A tryptophan on a helix, with arginines nearby and a short stretch of strand and loop alongside, marked the binding site on this target, an AlpA family phage regulatory protein from Alphaproteobacteria. All structures and binding effects described here came from calculation rather than experiment.

The target sequence was: MISEHVFNDGFVRLSSILGPDGPIPISRSSWWQGVRDGRFPAPLKIGPRTTVWRVSEVSALIDQLQDEIVPHNDQNSPPANSSELKEG

The starting minibinder, 94 residues long, was: MSLEERARKLLKELIRRAREVIEEEDPEAVEELIEELKEAVEKYKNSPLAKELEEALKIIELFAMVLGEDEEEMEEGKKSFKSLLDEIEAKVNQ

The binder's third and fourth helices lay against target Trp32, Arg36 and Pro43, and the loop joining them reached target Lys45 and Thr51. Each new design carried mutations in the best binder found up to that point, called the working design, and was compared with it.

With Ser80→Gly, the binder's predicted hold on the target loosened. The serine, in the fourth helix, had packed against target Trp32 and hydrogen-bonded to the backbone of target Ser29. Glycine has no side chain to do either and tends to destabilize helices. No reliable bound structure emerged, so these explanations remained inferences.

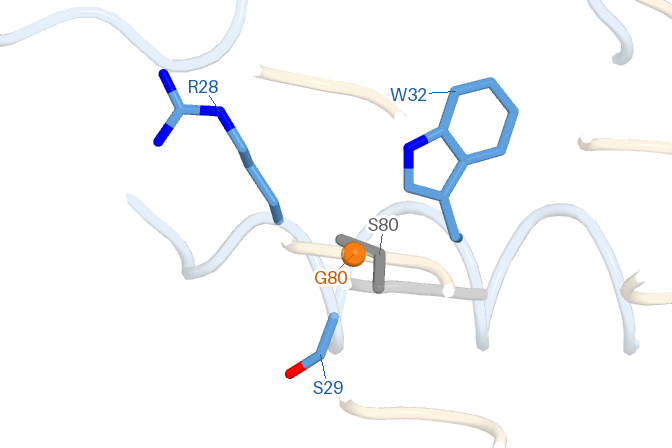
Ser80→Gly beside target Arg28, Ser29 and Trp32, with the old side chain in gray, the new in orange and target residues in blue. Here and below, any dashes link polar atoms that lie close in one sampled model; the text goes by what most predictions agree on, which may be fewer bonds.

Swapping in Ser80→Arg gave a weaker predicted binder, again with no dependable placement on the target. Arginine is long and positive, and may have been hard to accommodate near target Arg28 and Trp32. Ser80 was retained.

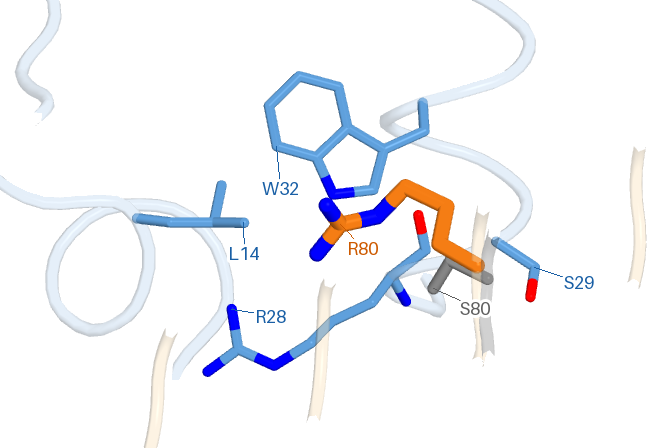
Ser80→Arg with target Leu14, Arg28, Ser29 and Trp32.

Ile59→Asp raised the computed affinity. The isoleucine, in the third helix, had simply rested against target Arg36. Aspartate preserved that packing and added a salt bridge, suggesting that this arginine was better served by an opposite charge than by hydrocarbon alone. This became the working design.

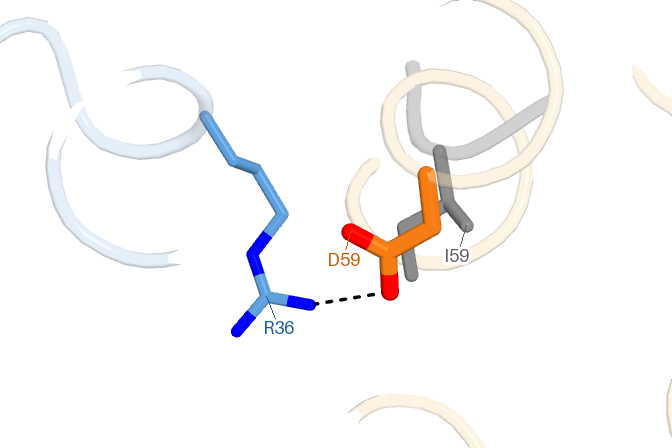
Ile59→Asp next to target Arg36.

After Met65→Phe/Glu69→Asp, affinity was expected to increase. At the end of the third helix, phenylalanine kept methionine's packing on target Pro43, Leu44 and Lys45 and its backbone hydrogen bond to Lys45, while exchanging a backbone bond to target Thr51 for packing. In the loop, the shorter aspartate traded a salt bridge with target Arg13 for one with Lys45, lay against target Arg49 and still hydrogen-bonded to Thr51. Binder Ser80 lost its hydrogen bond, which was evidently dispensable. Both mutations were carried forward, although neither could be credited alone.

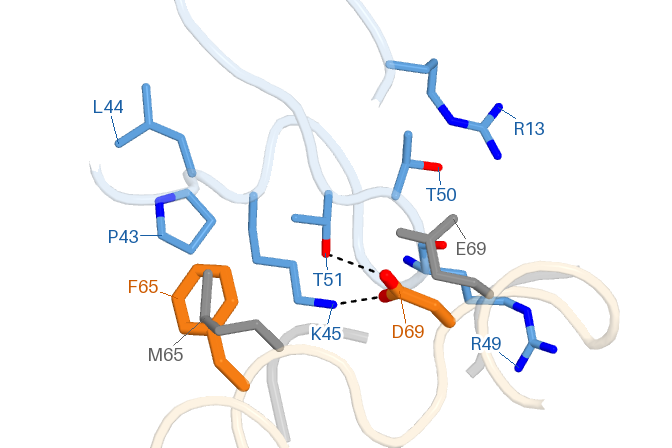
Met65→Phe/Glu69→Asp among target Arg13, Pro43, Leu44, Lys45, Arg49, Thr50 and Thr51.

For Lys58→Met/Phe81→Tyr, the model indicated severely impaired binding. The lysine, in the third helix, had packed on target Arg36, and the phenylalanine, in the fourth, on target Trp32. Tyrosine's hydroxyl may have been unwelcome in a nonpolar contact, but without a trustworthy complex the two mutations could not be disentangled.

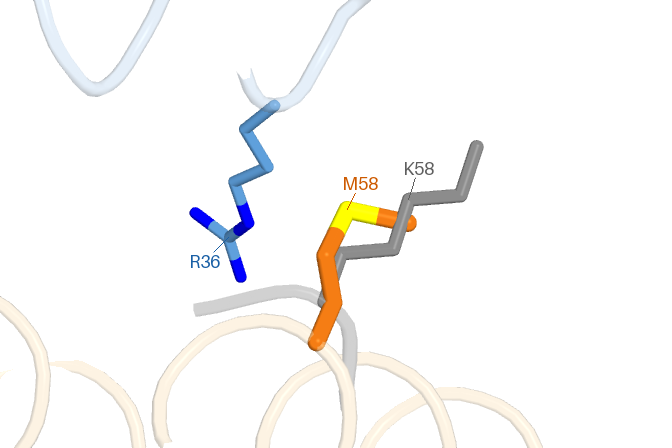
Lys58→Met beside target Arg36.

With Gly77→Tyr, the modelled grip slackened greatly. The glycine, in the fourth helix, had made no steady contact, whereas tyrosine reached target Trp32. However, the binder shifted: its Glu73 gained packing on target Arg28, but its Glu55 left target Arg36 and its Leu62 left target Pro43. The new contact apparently did not compensate for the displacement, and the mutation was not kept.

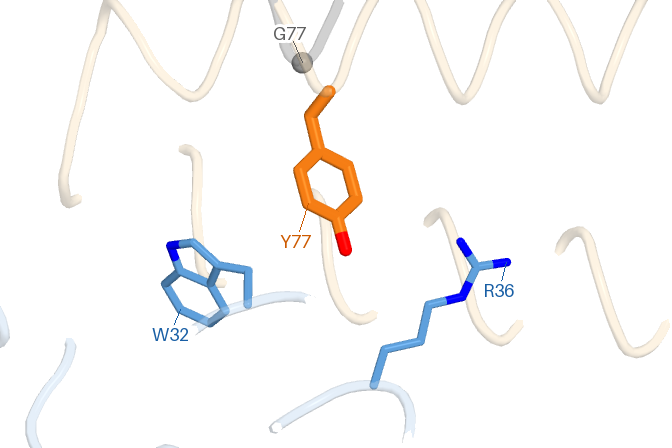
Gly77→Tyr with target Trp32 and Arg36.

Introducing Met1→Pro/Ser47→Thr produced a stronger predicted binder. Both positions lay in loop regions of the binder, and neither touched the target steadily before or after, so the contacts offered no explanation. The pair entered the working design.

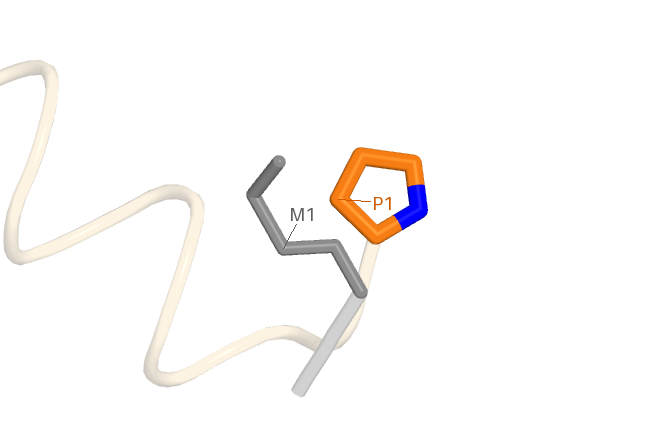
Met1→Pro, with no target residue near enough to be drawn.

Asp59→Gly/Leu84→Ile sharply lowered the computed affinity, and no credible complex was obtained. Glycine removed the carboxylate that had paired with target Arg36. In the fourth helix, Leu84 had packed on target Trp32 and Gln33, and isoleucine, which branches closer to the backbone, might have fitted there less well. Either change could have been responsible.

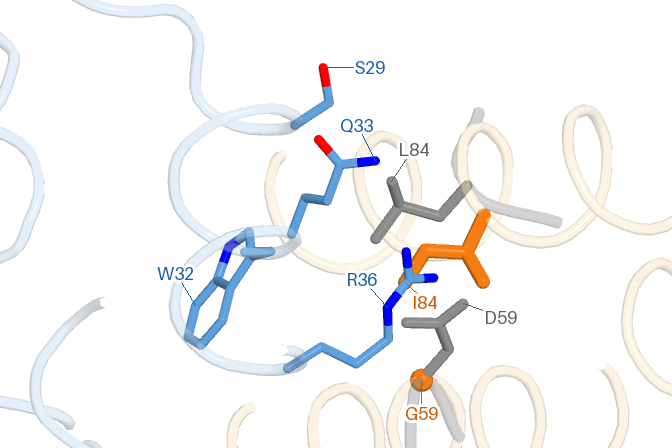
Asp59→Gly/Leu84→Ile with target Ser29, Trp32, Gln33 and Arg36.

When Gly77→Tyr was made in the current working design, affinity was predicted to increase. Tyrosine again packed on target Trp32, but this time the binder stayed in place, giving up only the packing of its Phe65 and Val66 on target Thr51. An aromatic ring suits the broad face of a tryptophan, and seemingly helped provided that the rest of the interface held. The two backgrounds differed only at binder positions 1 and 47, away from the target, so the contacts did not reveal why they responded differently. Tyr77 was adopted.

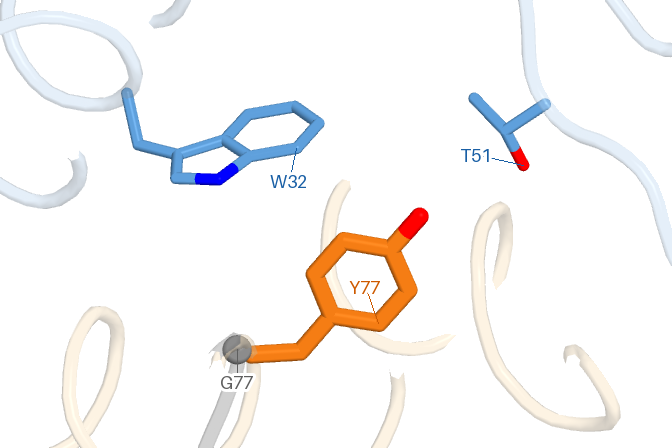
Gly77→Tyr with target Trp32 and Thr51.

Modelling of Phe65→Val pointed to much poorer binding. Phenylalanine had spanned target Pro43, Leu44 and Lys45, whereas valine touched only Pro43, and the backbone hydrogen bond to Lys45 disappeared. Binder Asp59 and Ser80 also lost their packing on target Arg36 and Ser29, respectively. Since methionine had covered the same stretch as phenylalanine, valine was probably too short for the position.

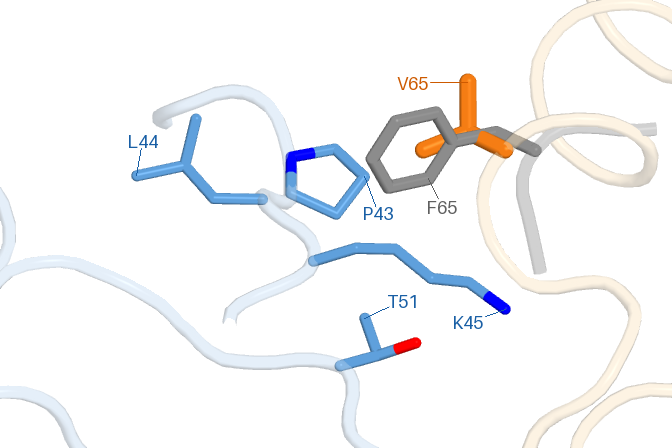
Phe65→Val against target Pro43, Leu44, Lys45 and Thr51.

With Asp69→Glu/Leu84→Phe, the predicted hold loosened considerably. Glutamate turned back to target Arg13 and merely packed on target Thr51, abandoning aspartate's hydrogen bonds there, its salt bridge to target Lys45 and its contact with target Arg49. Phenylalanine lost leucine's packing on target Trp32 and Gln33 and only grazed target Arg36, from which binder Glu55 and Lys58 withdrew. Both mutations preserved chemical class while adding size, so shape seemed to matter in at least one place.

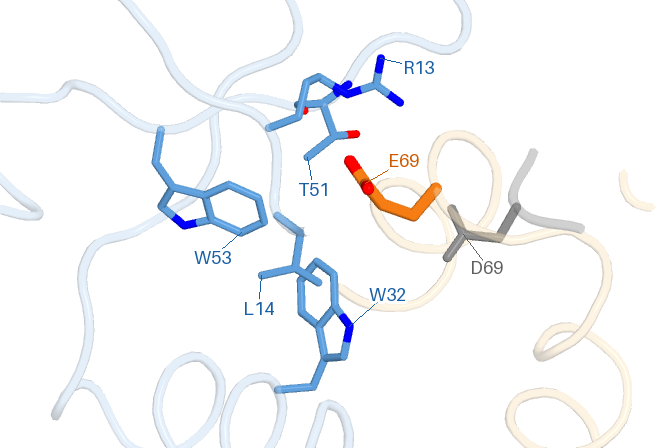
Asp69→Glu with target Arg13, Leu14, Trp32, Thr51 and Trp53.

Substituting Ser80→Arg/Ser83→Thr left a far weaker binder in the calculation. The two serines of the fourth helix had touched target Ser29, Ser83 only lightly. Threonine made no steady contact, and arginine hydrogen-bonded to target Gln33 but brought its positive charge close to target Arg36. The binder moved, its Phe65 gaining contacts with target Trp32 and Thr51 while its Glu55 and Asp59 lost packing on Arg36. Having also fared badly alone, the arginine was the likelier cause.

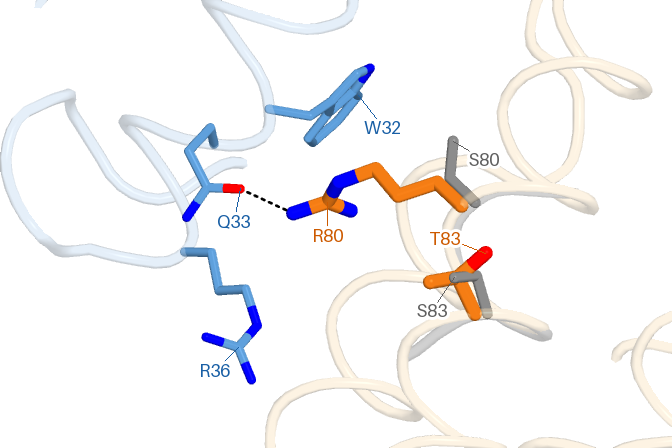
Ser80→Arg/Ser83→Thr with target Trp32, Gln33 and Arg36.

Asp69→Asn/Glu76→Gln markedly reduced the predicted affinity and left the binder's position uncertain. Asp69 had paired with target Lys45, and Glu76, in the fourth helix, had lain against target Arg28. Amides keep roughly the shape of these acids without their charge, so weaker attraction to a basic surface was a plausible reason, though the share of each was unknown.

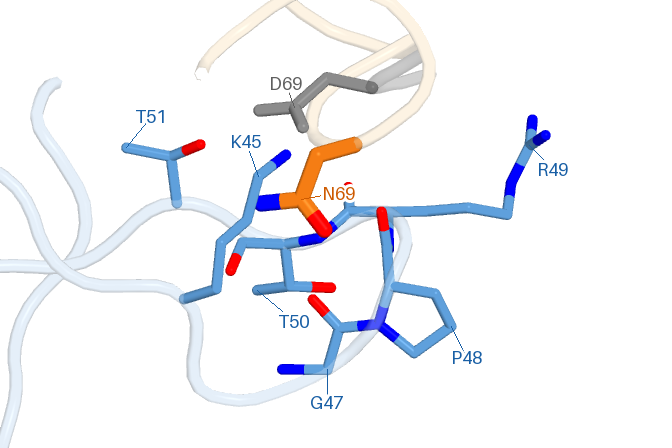
Asp69→Asn beside the target segment from Lys45 to Thr51.

Following Asp59→Trp/Leu84→Trp, affinity was expected to fall steeply, and no convincing bound arrangement was found. One tryptophan replaced the acidic partner of target Arg36, and the other replaced the leucine against target Trp32 and Gln33. Lost charge pairing, crowding by the large rings, or both could have accounted for the result.

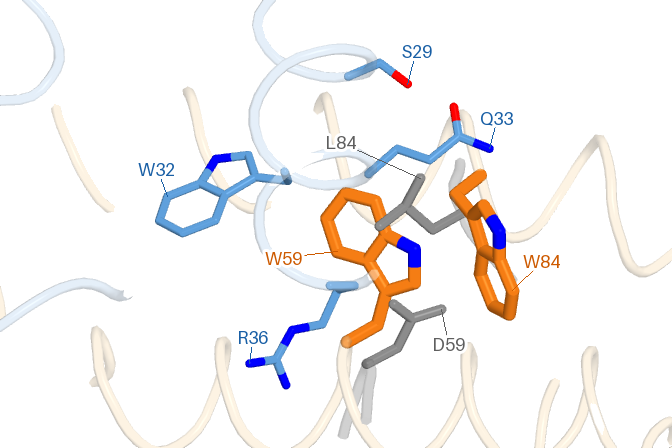
Asp59→Trp/Leu84→Trp with target Ser29, Trp32, Gln33 and Arg36.

The calculation for Asp69→Ala/Asp70→Leu showed greatly impaired binding, without a well-defined complex. These neighboring loop aspartates had formed salt bridges with target Lys45 and Arg49, respectively, and Asp69 had also hydrogen-bonded to target Thr51. Nonpolar side chains can make none of these interactions, which presumably left the loop poorly anchored.

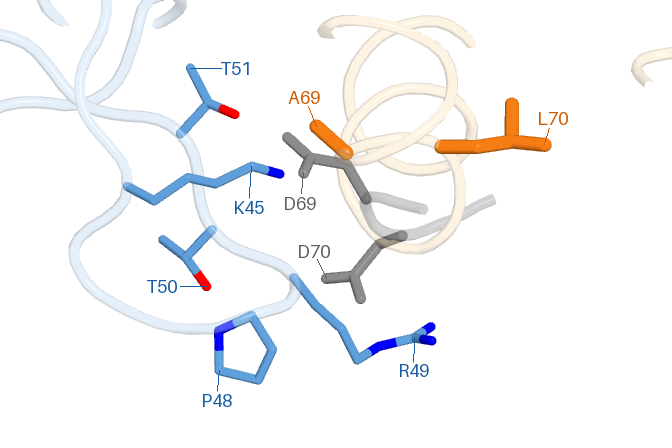
Asp69→Ala/Asp70→Leu with target Lys45, Pro48, Arg49, Thr50 and Thr51.

With Phe81→Leu, the computed hold became much looser. Phenylalanine had packed on target Trp32, but leucine made no steady target contact, and the binder settled differently. Its Phe65 moved onto Trp32, its Pro27 and Glu31 met target Arg49 and Lys45, and its Glu55 and Leu62 left target Arg36 and Pro43. Because this mutation stood alone, it suggested that hydrophobicity was insufficient at position 81 and that the ring's reach or flat shape mattered.

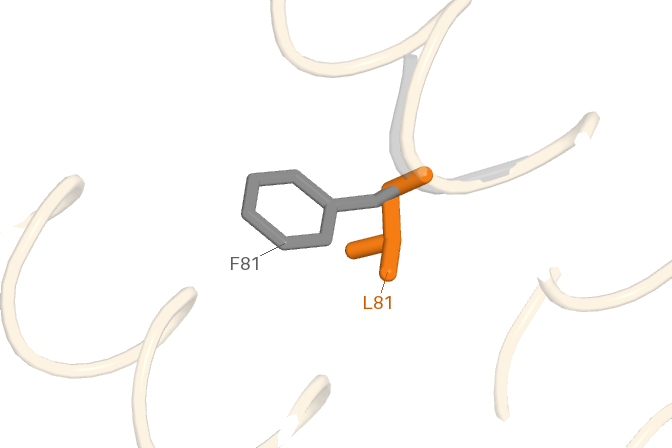
Phe81→Leu, with no target residue within drawing range.

The best design overall therefore combined Met1→Pro/Ser47→Thr/Ile59→Asp/Met65→Phe/Glu69→Asp/Gly77→Tyr. It was predicted to bind far better than the starting binder, with a confidently modelled interface.

Its sequence was: PSLEERARKLLKELIRRAREVIEEEDPEAVEELIEELKEAVEKYKNTPLAKELEEALKDIELFAFVLGDDEEEMEEYKKSFKSLLDEIEAKVNQ

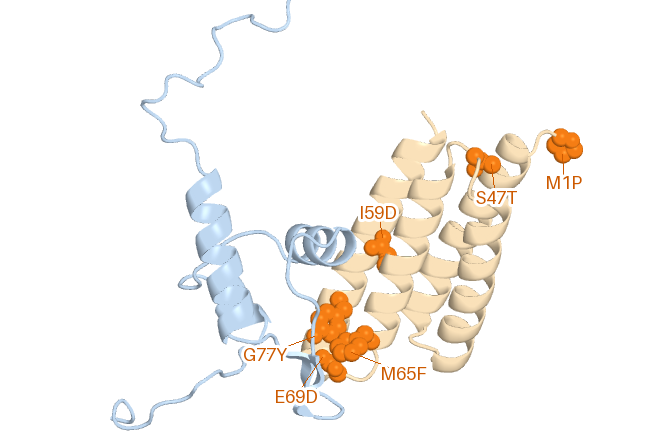
The final complex, with the target in pale blue, the binder in pale orange and the side chains that differ from the start as orange spheres.

Taken together, the predictions favored a nonpolar cluster around target Trp32, built from binder Leu62, Val66, Tyr77, Phe81 and Leu84. Position 81 did best with phenylalanine, while the benefit of Tyr77 depended on the background. Position 65 called for a large nonpolar side chain spanning target Pro43 to Lys45, and position 80 for a small one, with serine preferred to glycine or arginine.

Around this cluster, the predictions favored acids facing the target's basic residues: binder Asp59 for Arg36, Asp69 for Lys45 and the nearby Thr51, Asp70 for Arg49, and Glu73 and Glu76 for Arg28. Of these, only Asp59 was supported by a single mutation. They argued against shortening the side chains at 65 or 81, placing arginine at 80 and, on the less direct evidence of paired mutations, removing the interface acids, lengthening Asp69 or replacing Leu84.